Target, the damage-inducible protein DinB from Solitalea: MDILHHQYDLVKDSRQVVLHYCSAMTDEHFNVPVNNFGRGSIKTTLLHVCNTYLYWLSQFALNKEETFYQPDDINSVVDLTACFLKADEVVVEFLNAFKDPEEIITGYVSLYETNYDFGVLKLFTHVITHEFHHKGQVMSMGRILGYTPPDADILRF

Starting design, a 66-residue minibinder: SEELRRRVFAVAQIFVDDWGPGVPHEEVKYNAIATLDLKPEDYDPEDLEAIFDEFFADVRRRHRAQ

Co-folded model of the target and the binder:
């Protein structure tokens, strides 16, 4: 489990590059939907990333009744940073609660109204790679809006 | 209306497809309304809510048929 905590630290380092990149944008560009990649805005895509950590790791795995962040609660990157600090707390709680990466968790998937079984390692891997999938979309949206994206990979040169 | 229903279904499905089964229903609703630029004066809130309920029921039905 120490290795998964260190892996998440690497994910957080990459996220800081993305958040810094977004902080230079106008409010209009941060909020405008970009139809070429995804259907959301930069704001709603990043918020979705944060809520996905809460959904899978807190509501599904830890069996908590979550209240998810809404787009209208987010006025700036500072508000998104606060949302991600909550997600960070959830990740730490999850990794501390589930010490065996081979453990199987049974939880409820509300979209399909049924239970599913997923491994601890699979859930963790899902949410961190999901973040990188949407990071790519955010960087592409930023490019379309006229903001040259930085290198936001784990290995940066 | 039937036209509103068709437009909502099409856009809501895009978000479900792109954001996966872990997407909260309220995120799908918010982003579909924003994408379609639906103004509160242009629809009955109860009709729109019923359309979203029907959409999510349809998602479940299609999933079970797999």
């Amino acid at each position: 489990m120490d290795i998964l905590h260190h892996q998440y630290d690497l994910v957080k380092d990459s996220r800081q590059v993305v958040l810094h990149y977004c902080s230079a944008m106008t409010d209009e560009h941060f909020n405008v939907p970009v139809n070429n990649f995804g259907r959301g805005s930069i704001k709603t895509t990043l918020l979705h990333v944060c809520n996905t950590y809460l959904y899978w790791l807190s509501q599904f795995a830890l069996n908590k009744e979550e209240t998810f962040y809404q787009p209208d609660d987010i006025n700036s990157v500072v508000d998104l940073t606060a949302c991600f600090l909550k997600a960070d707390e959830v990740v730490v709680e999850f990794l501390n609660a589930f010490k065996d990466p081979e453990e199987i968790i049974t939880g409820y998937v509300s979209l399909y109204e049924t239970n599913y079984d997923f491994g601890v390692l699979k859930l963790f891997t899902h949410v961190i790679t999901h973040e990188f999938h949407h990071k790519g979309q955010v960087m592409s949206m930023g490019r379309i809006l006229g903001y040259t994206p930085p290198d936001a990979d784990i290995l940066r040169f | 209306s039937e036209e509103l229903r068709r437009r909502v279904f099409a856009v809501a499905q895009i978000f479900v497809d792109d954001w996966g089964p872990g997407v909260p229903h309220e995120e799908v609703k918010y982003n579909a309304i924003a994408t379609l630029d639906l103004k509160p004066e242009d629809y009955d809130p109860e009709d729109l809510e019923a359309i979203f309920d029907e959409f999510f029921a349809d998602v479940r039905r299609r999933h079970r048929a797999q």

The binder's first helix lies against the target's Arg39, Thr44 and His48. The following loop and second helix reach toward the target's Asn51, Phe68 and Pro71, while the third helix meets its Leu111, Tyr112, Glu113 and Tyr116. All structures and binding effects here are computed, not measured.

Each trial makes substitutions in the current lead, initially the starting design. Substituted residues belong to the binder, and the residues they contact belong to the target.

Problem. What does A34Q+F56I do in the second and third helices?

Solution. The pair is predicted to strengthen binding and is carried forward. Gln34 reaches the target's Pro33, where alanine had no lasting contact, and Ile56 preserves phenylalanine's contact with Leu111. The binder's Arg60 gains hydrogen bonds to the target backbone at Ser110 and Leu111, although its Glu27 loses one to His48. Neither substitution can be credited alone.

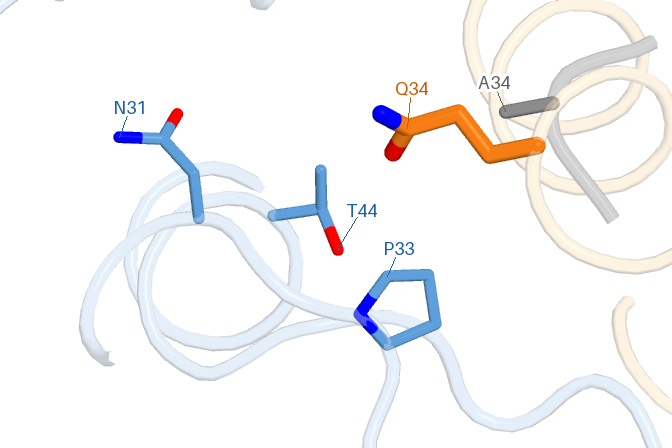
A34Q near the target's Asn31, Pro33 and Thr44, with the old side chain gray, the new one orange and target residues blue. In every panel, a dashed line is a polar contact in that particular model; the text follows the consensus of the predictions, so the two can differ.

Problem. How does F15M+Y30F fare in the first and second helices?

Solution. It scores below the current lead and is dropped. Phe15 covers the target's Gly38, Arg39 and Gly40, whereas methionine only grazes Gly38. Phe30 retains tyrosine's contacts with Thr44 and Pro71, so position 15 is the likelier cause.

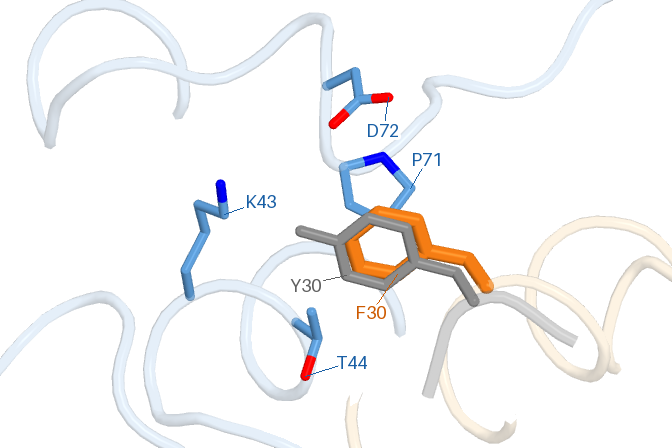
Y30F beside the target's Lys43, Thr44, Pro71 and Asp72.

Problem. What follows from V23I+H63P, in the loop and third helix?

Solution. Predicted binding weakens, so the current lead stays. Ile23 makes less contact with the target's His48 than valine does. Pro63 gives up histidine's packing against Tyr112 and its hydrogen bond to Tyr116. Proline also disrupts helices, which may add to the cost.

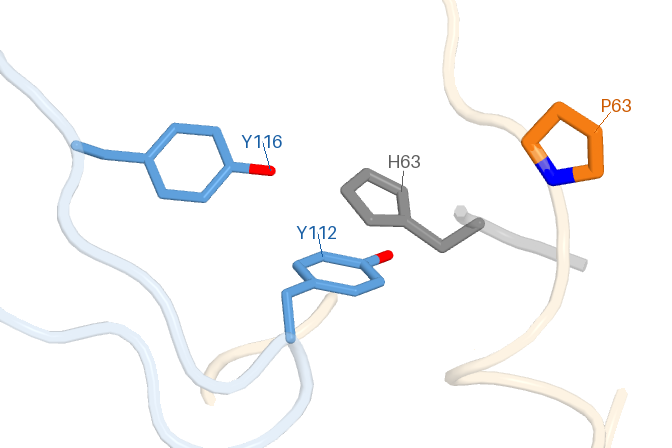
H63P with the target's Tyr112 and Tyr116.

Problem. What is the effect of F15R alone?

Solution. This trial scores below the current lead and is discarded. Arg15 touches the target's Arg39 but neither flanking glycine, and the binder's Asp18, Trp19 and Asn31 each lose a contact. Placing one positive charge against another is plausibly unfavorable.

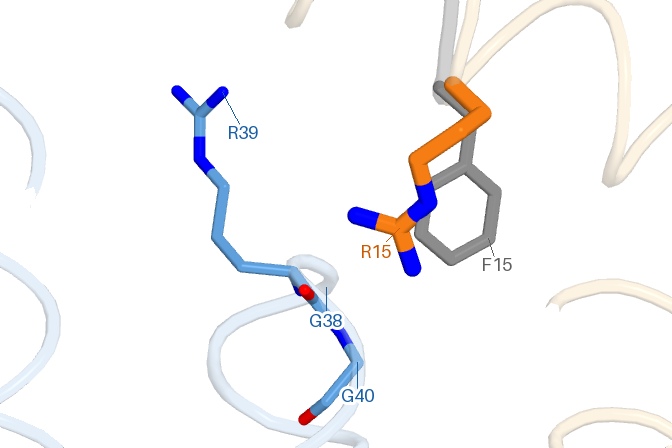
F15R at the target's Gly38, Arg39 and Gly40.

Problem. How does P24L+T35S, in the loop and second helix, compare?

Solution. It scores above the current lead and replaces it. Leu24 meets the target's Asn51 and Phe68, as proline did, while Ser35 forms a hydrogen bond to Asn35 that threonine lacked. The binder's Trp19 adds contacts with Thr45 and His134, and its Glu27 regains the bond to His48. Removing a rigid proline may let this region settle differently, but the two effects are not separated.

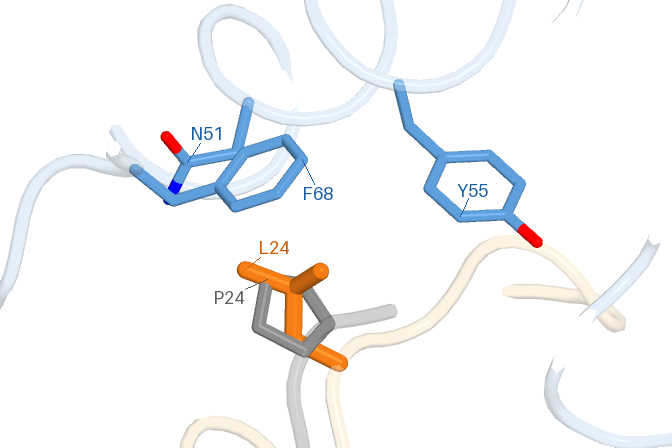
P24L among the target's Asn51, Tyr55 and Phe68.

Problem. What happens with F15Y+S35Q?

Solution. Predicted binding is essentially unchanged, and the current lead remains. Tyr15 stays against the target's Arg39 and trades packing on Gly40 for a hydrogen bond to its backbone. Gln35 bonds to the Gly38 backbone instead of Asn35. The binder's Trp19 loses its Thr44 contact and its backbone bond to His48, so gains and losses may cancel.

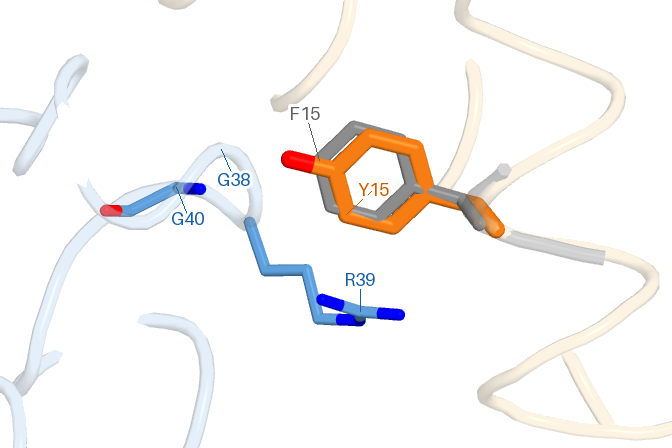
F15Y beside the target's Gly38, Arg39 and Gly40.

Problem. Where does F15I+D18S, both in the first helix, leave the design?

Solution. It scores about level with the current lead and is not adopted. Ile15 keeps contact with the target's Arg39 but not Gly40, and Ser18 lacks aspartate's hydrogen bonds to His133 and Gln137. New packing between the binder's Val11 and the target's Arg39 may compensate. Those two bonds appear dispensable in this combination.

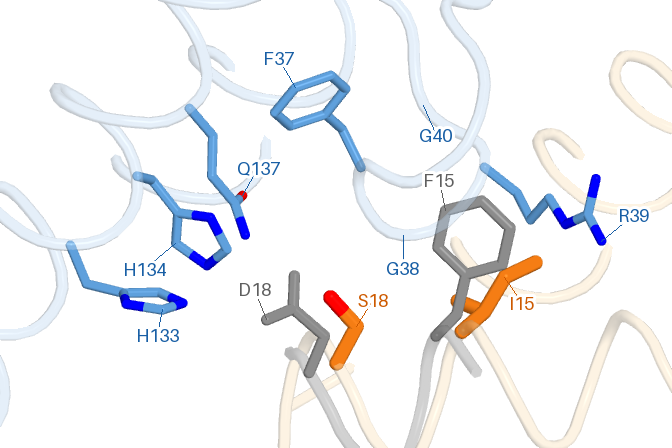
F15I+D18S with the target's Phe37 through Gly40, His133, His134 and Gln137.

Problem. What does G22L+Y30F do in the loop and second helix?

Solution. The pair is predicted to weaken binding greatly and is rejected. Leu22 rests on the target's Trp56, which glycine only brushes, while Phe30 keeps Pro71 but loses Thr44. These contacts hardly explain so large a drop. The loop may need a backbone shape that glycine permits, though Y30F could also contribute.

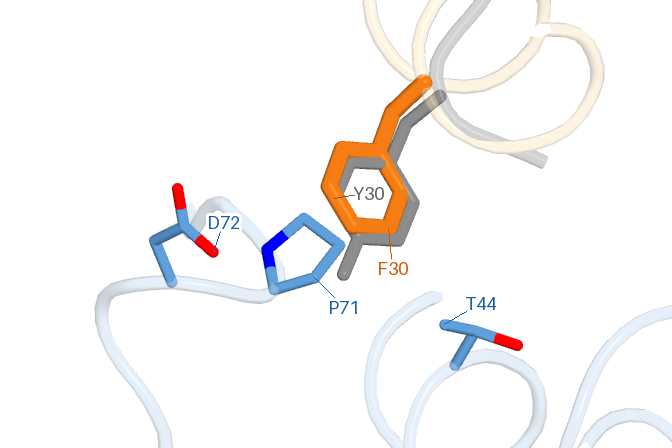
Y30F near the target's Thr44, Pro71 and Asp72.

Problem. How does P21F+Q34V fare in the same two segments?

Solution. It scores far below the current lead, which stands. Pro21 lies against the target's Tyr112, but phenylalanine goes to Tyr55 and Trp56 instead. Val34 keeps the Pro33 contact and adds Thr44. The binder's Phe15 and Asp18 both lose contacts, suggesting that a bulky ring in the loop displaces the first helix.

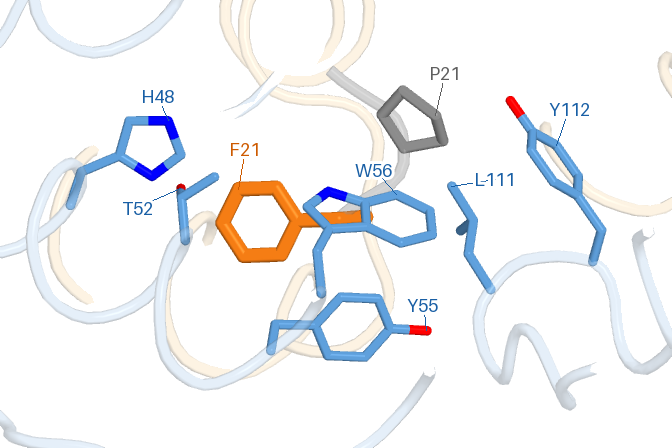
P21F among the target's His48, Thr52, Tyr55, Trp56, Leu111 and Tyr112.

Problem. What does V23I do by itself?

Solution. It is predicted to strengthen binding and joins the current lead. Both valine and isoleucine now only skim the target's His48, so the contacts do not explain the gain. The extra carbon might support the loop internally. This result points to H63P as the liability in V23I+H63P, although that trial used an earlier lead.

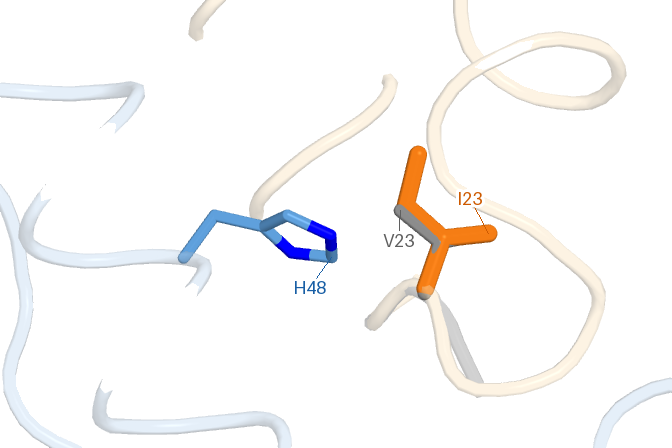
V23I next to the target's His48.

Problem. What comes of W19N+S35Q, in the first and second helices?

Solution. Predicted binding weakens sharply, and the pair is dropped. Trp19 spreads across the target's Thr44, Thr45, His48 and His134. The much smaller asparagine forms hydrogen bonds to both histidines but leaves the threonines. Gln35 gains contacts at Gly38 and Arg39 and was tolerated alongside F15Y, so losing the broad indole ring is the probable cause.

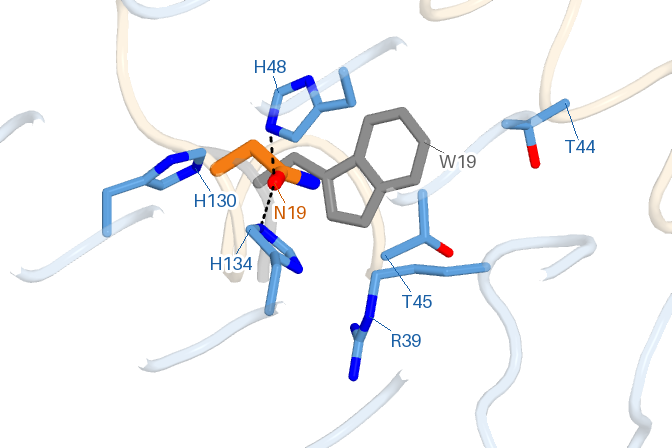
W19N with the target's Arg39, Thr44, Thr45, His48, His130 and His134.

Problem. How does D18Q+N31Q, in those same helices, compare?

Solution. It scores below the current lead and is not kept. Asp18 now has a salt bridge to the target's Arg39 as well as bonds to His133 and Gln137, while neutral Gln18 holds no stable contact. Gln31 preserves asparagine's hydrogen bond to Thr44 but not its packing. Either loss may matter, though the earlier Ser18 trial cautions against blaming the missing hydrogen bonds alone.

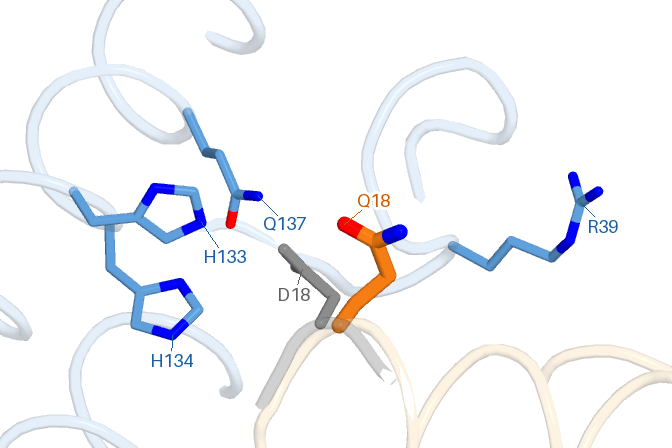
D18Q near the target's Arg39, His133, His134 and Gln137.

Problem. What is the result of F15W?

Solution. Tryptophan is predicted to weaken binding, so phenylalanine stays. The larger ring covers the target's Arg39 and Gly40 but misses Gly38. The binder's Asp18 loses both hydrogen bonds and its Trp19 leaves Thr44, suggesting that the added bulk shifts the helix.

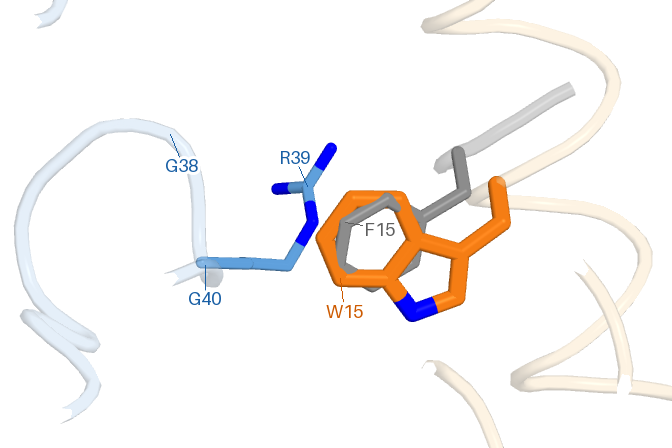
F15W against the target's Gly38, Arg39 and Gly40.

Problem. What does W19M+R64H do in the first and third helices?

Solution. This trial scores below the current lead and is set aside. Of tryptophan's four target partners, methionine retains only His48. His64 bonds to the Tyr112 backbone, whereas arginine merely grazes Glu113. As with asparagine, reduced coverage at position 19 probably outweighs a new hydrogen bond.

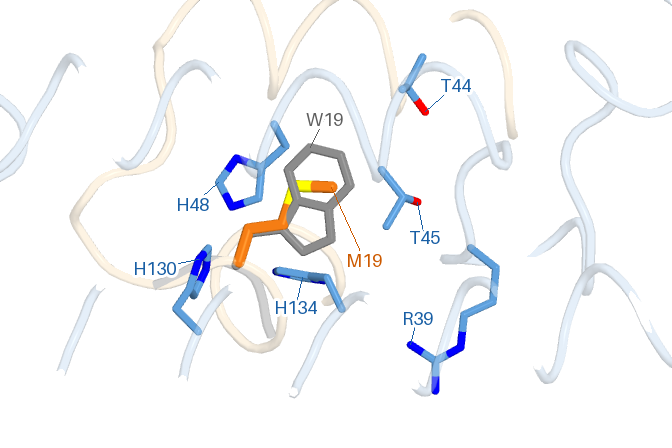
W19M with the target's Arg39, Thr44, Thr45, His48, His130 and His134.

Problem. What follows from L24P+E26D, in the loop and second helix?

Solution. A large loss of binding is predicted, and the current lead holds. Pro24 keeps leucine's contact with the target's Phe68 but loses Asn51, and the shorter Asp26 gives up a faint contact with Gln70. The binder's Glu27 also stops packing against His48. This fits the earlier gain with P24L+T35S, but neither trial isolates position 24.

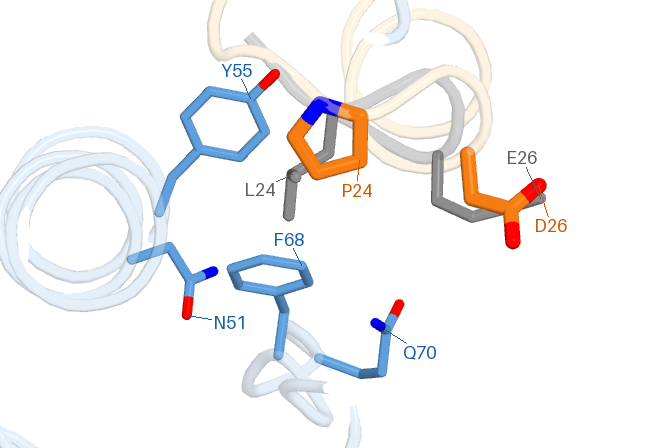
L24P+E26D beside the target's Asn51, Tyr55, Phe68 and Gln70.

Problem. How does I14V fare in the first helix?

Solution. It scores about the same as the current lead and is not retained. Ile14 packs against the target's Phe37 and Gly38, while valine only brushes Gly38 and Arg39. That packing seems to contribute little.

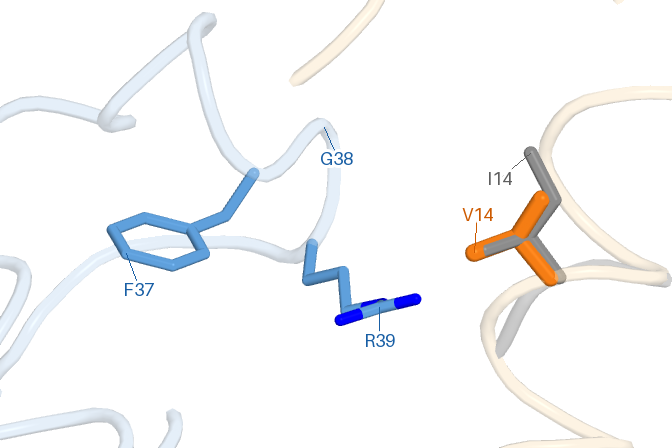
I14V near the target's Phe37, Gly38 and Arg39.

The best design carries V23I+P24L+A34Q+T35S+F56I and scores far above the start, with a confidently predicted interface: SEELRRRVFAVAQIFVDDWGPGILHEEVKYNAIQSLDLKPEDYDPEDLEAIFDEFIADVRRRHRAQ

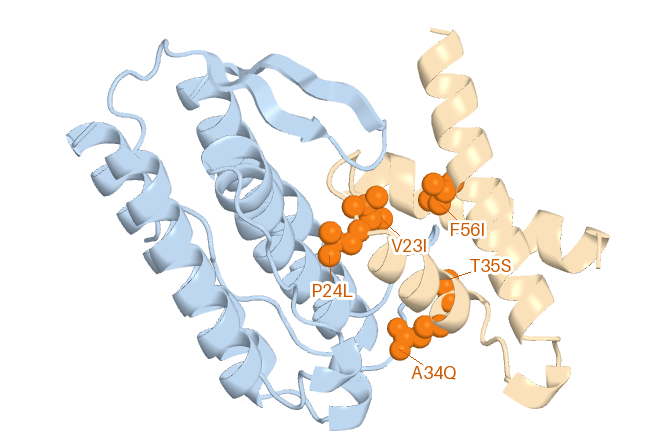
The final complex, with the target pale blue, the binder pale orange and side chains changed from the start as orange spheres.

The predictions favor a broad aromatic side chain, Trp19, across the target's Thr44, Thr45, His48 and His134, with Phe15 over its Gly38 to Gly40 stretch. Tyrosine or isoleucine at 15 is tolerated in paired trials, and Asp18 suits the target's Arg39 without being indispensable. In the binder's loop, the favored arrangement is Pro21 and Gly22 followed by hydrophobic Ile23 and Leu24.

The binder's second helix offers polar Glu27 and Asn31 to the target's His48, Asn51 and Thr44, with Tyr30 and Gln34 resting on its Pro71 and Pro33. The third supplies hydrophobic Val59 to Leu111, positive Arg60 to Glu113 and the nearby backbone, and His63 to Tyr112 and Tyr116.

The predictions disfavor arginine or tryptophan at binder position 15. Less directly, through paired substitutions, they argue against smaller residues at 19, bulk at 21 or 22, and proline at 24 or 63.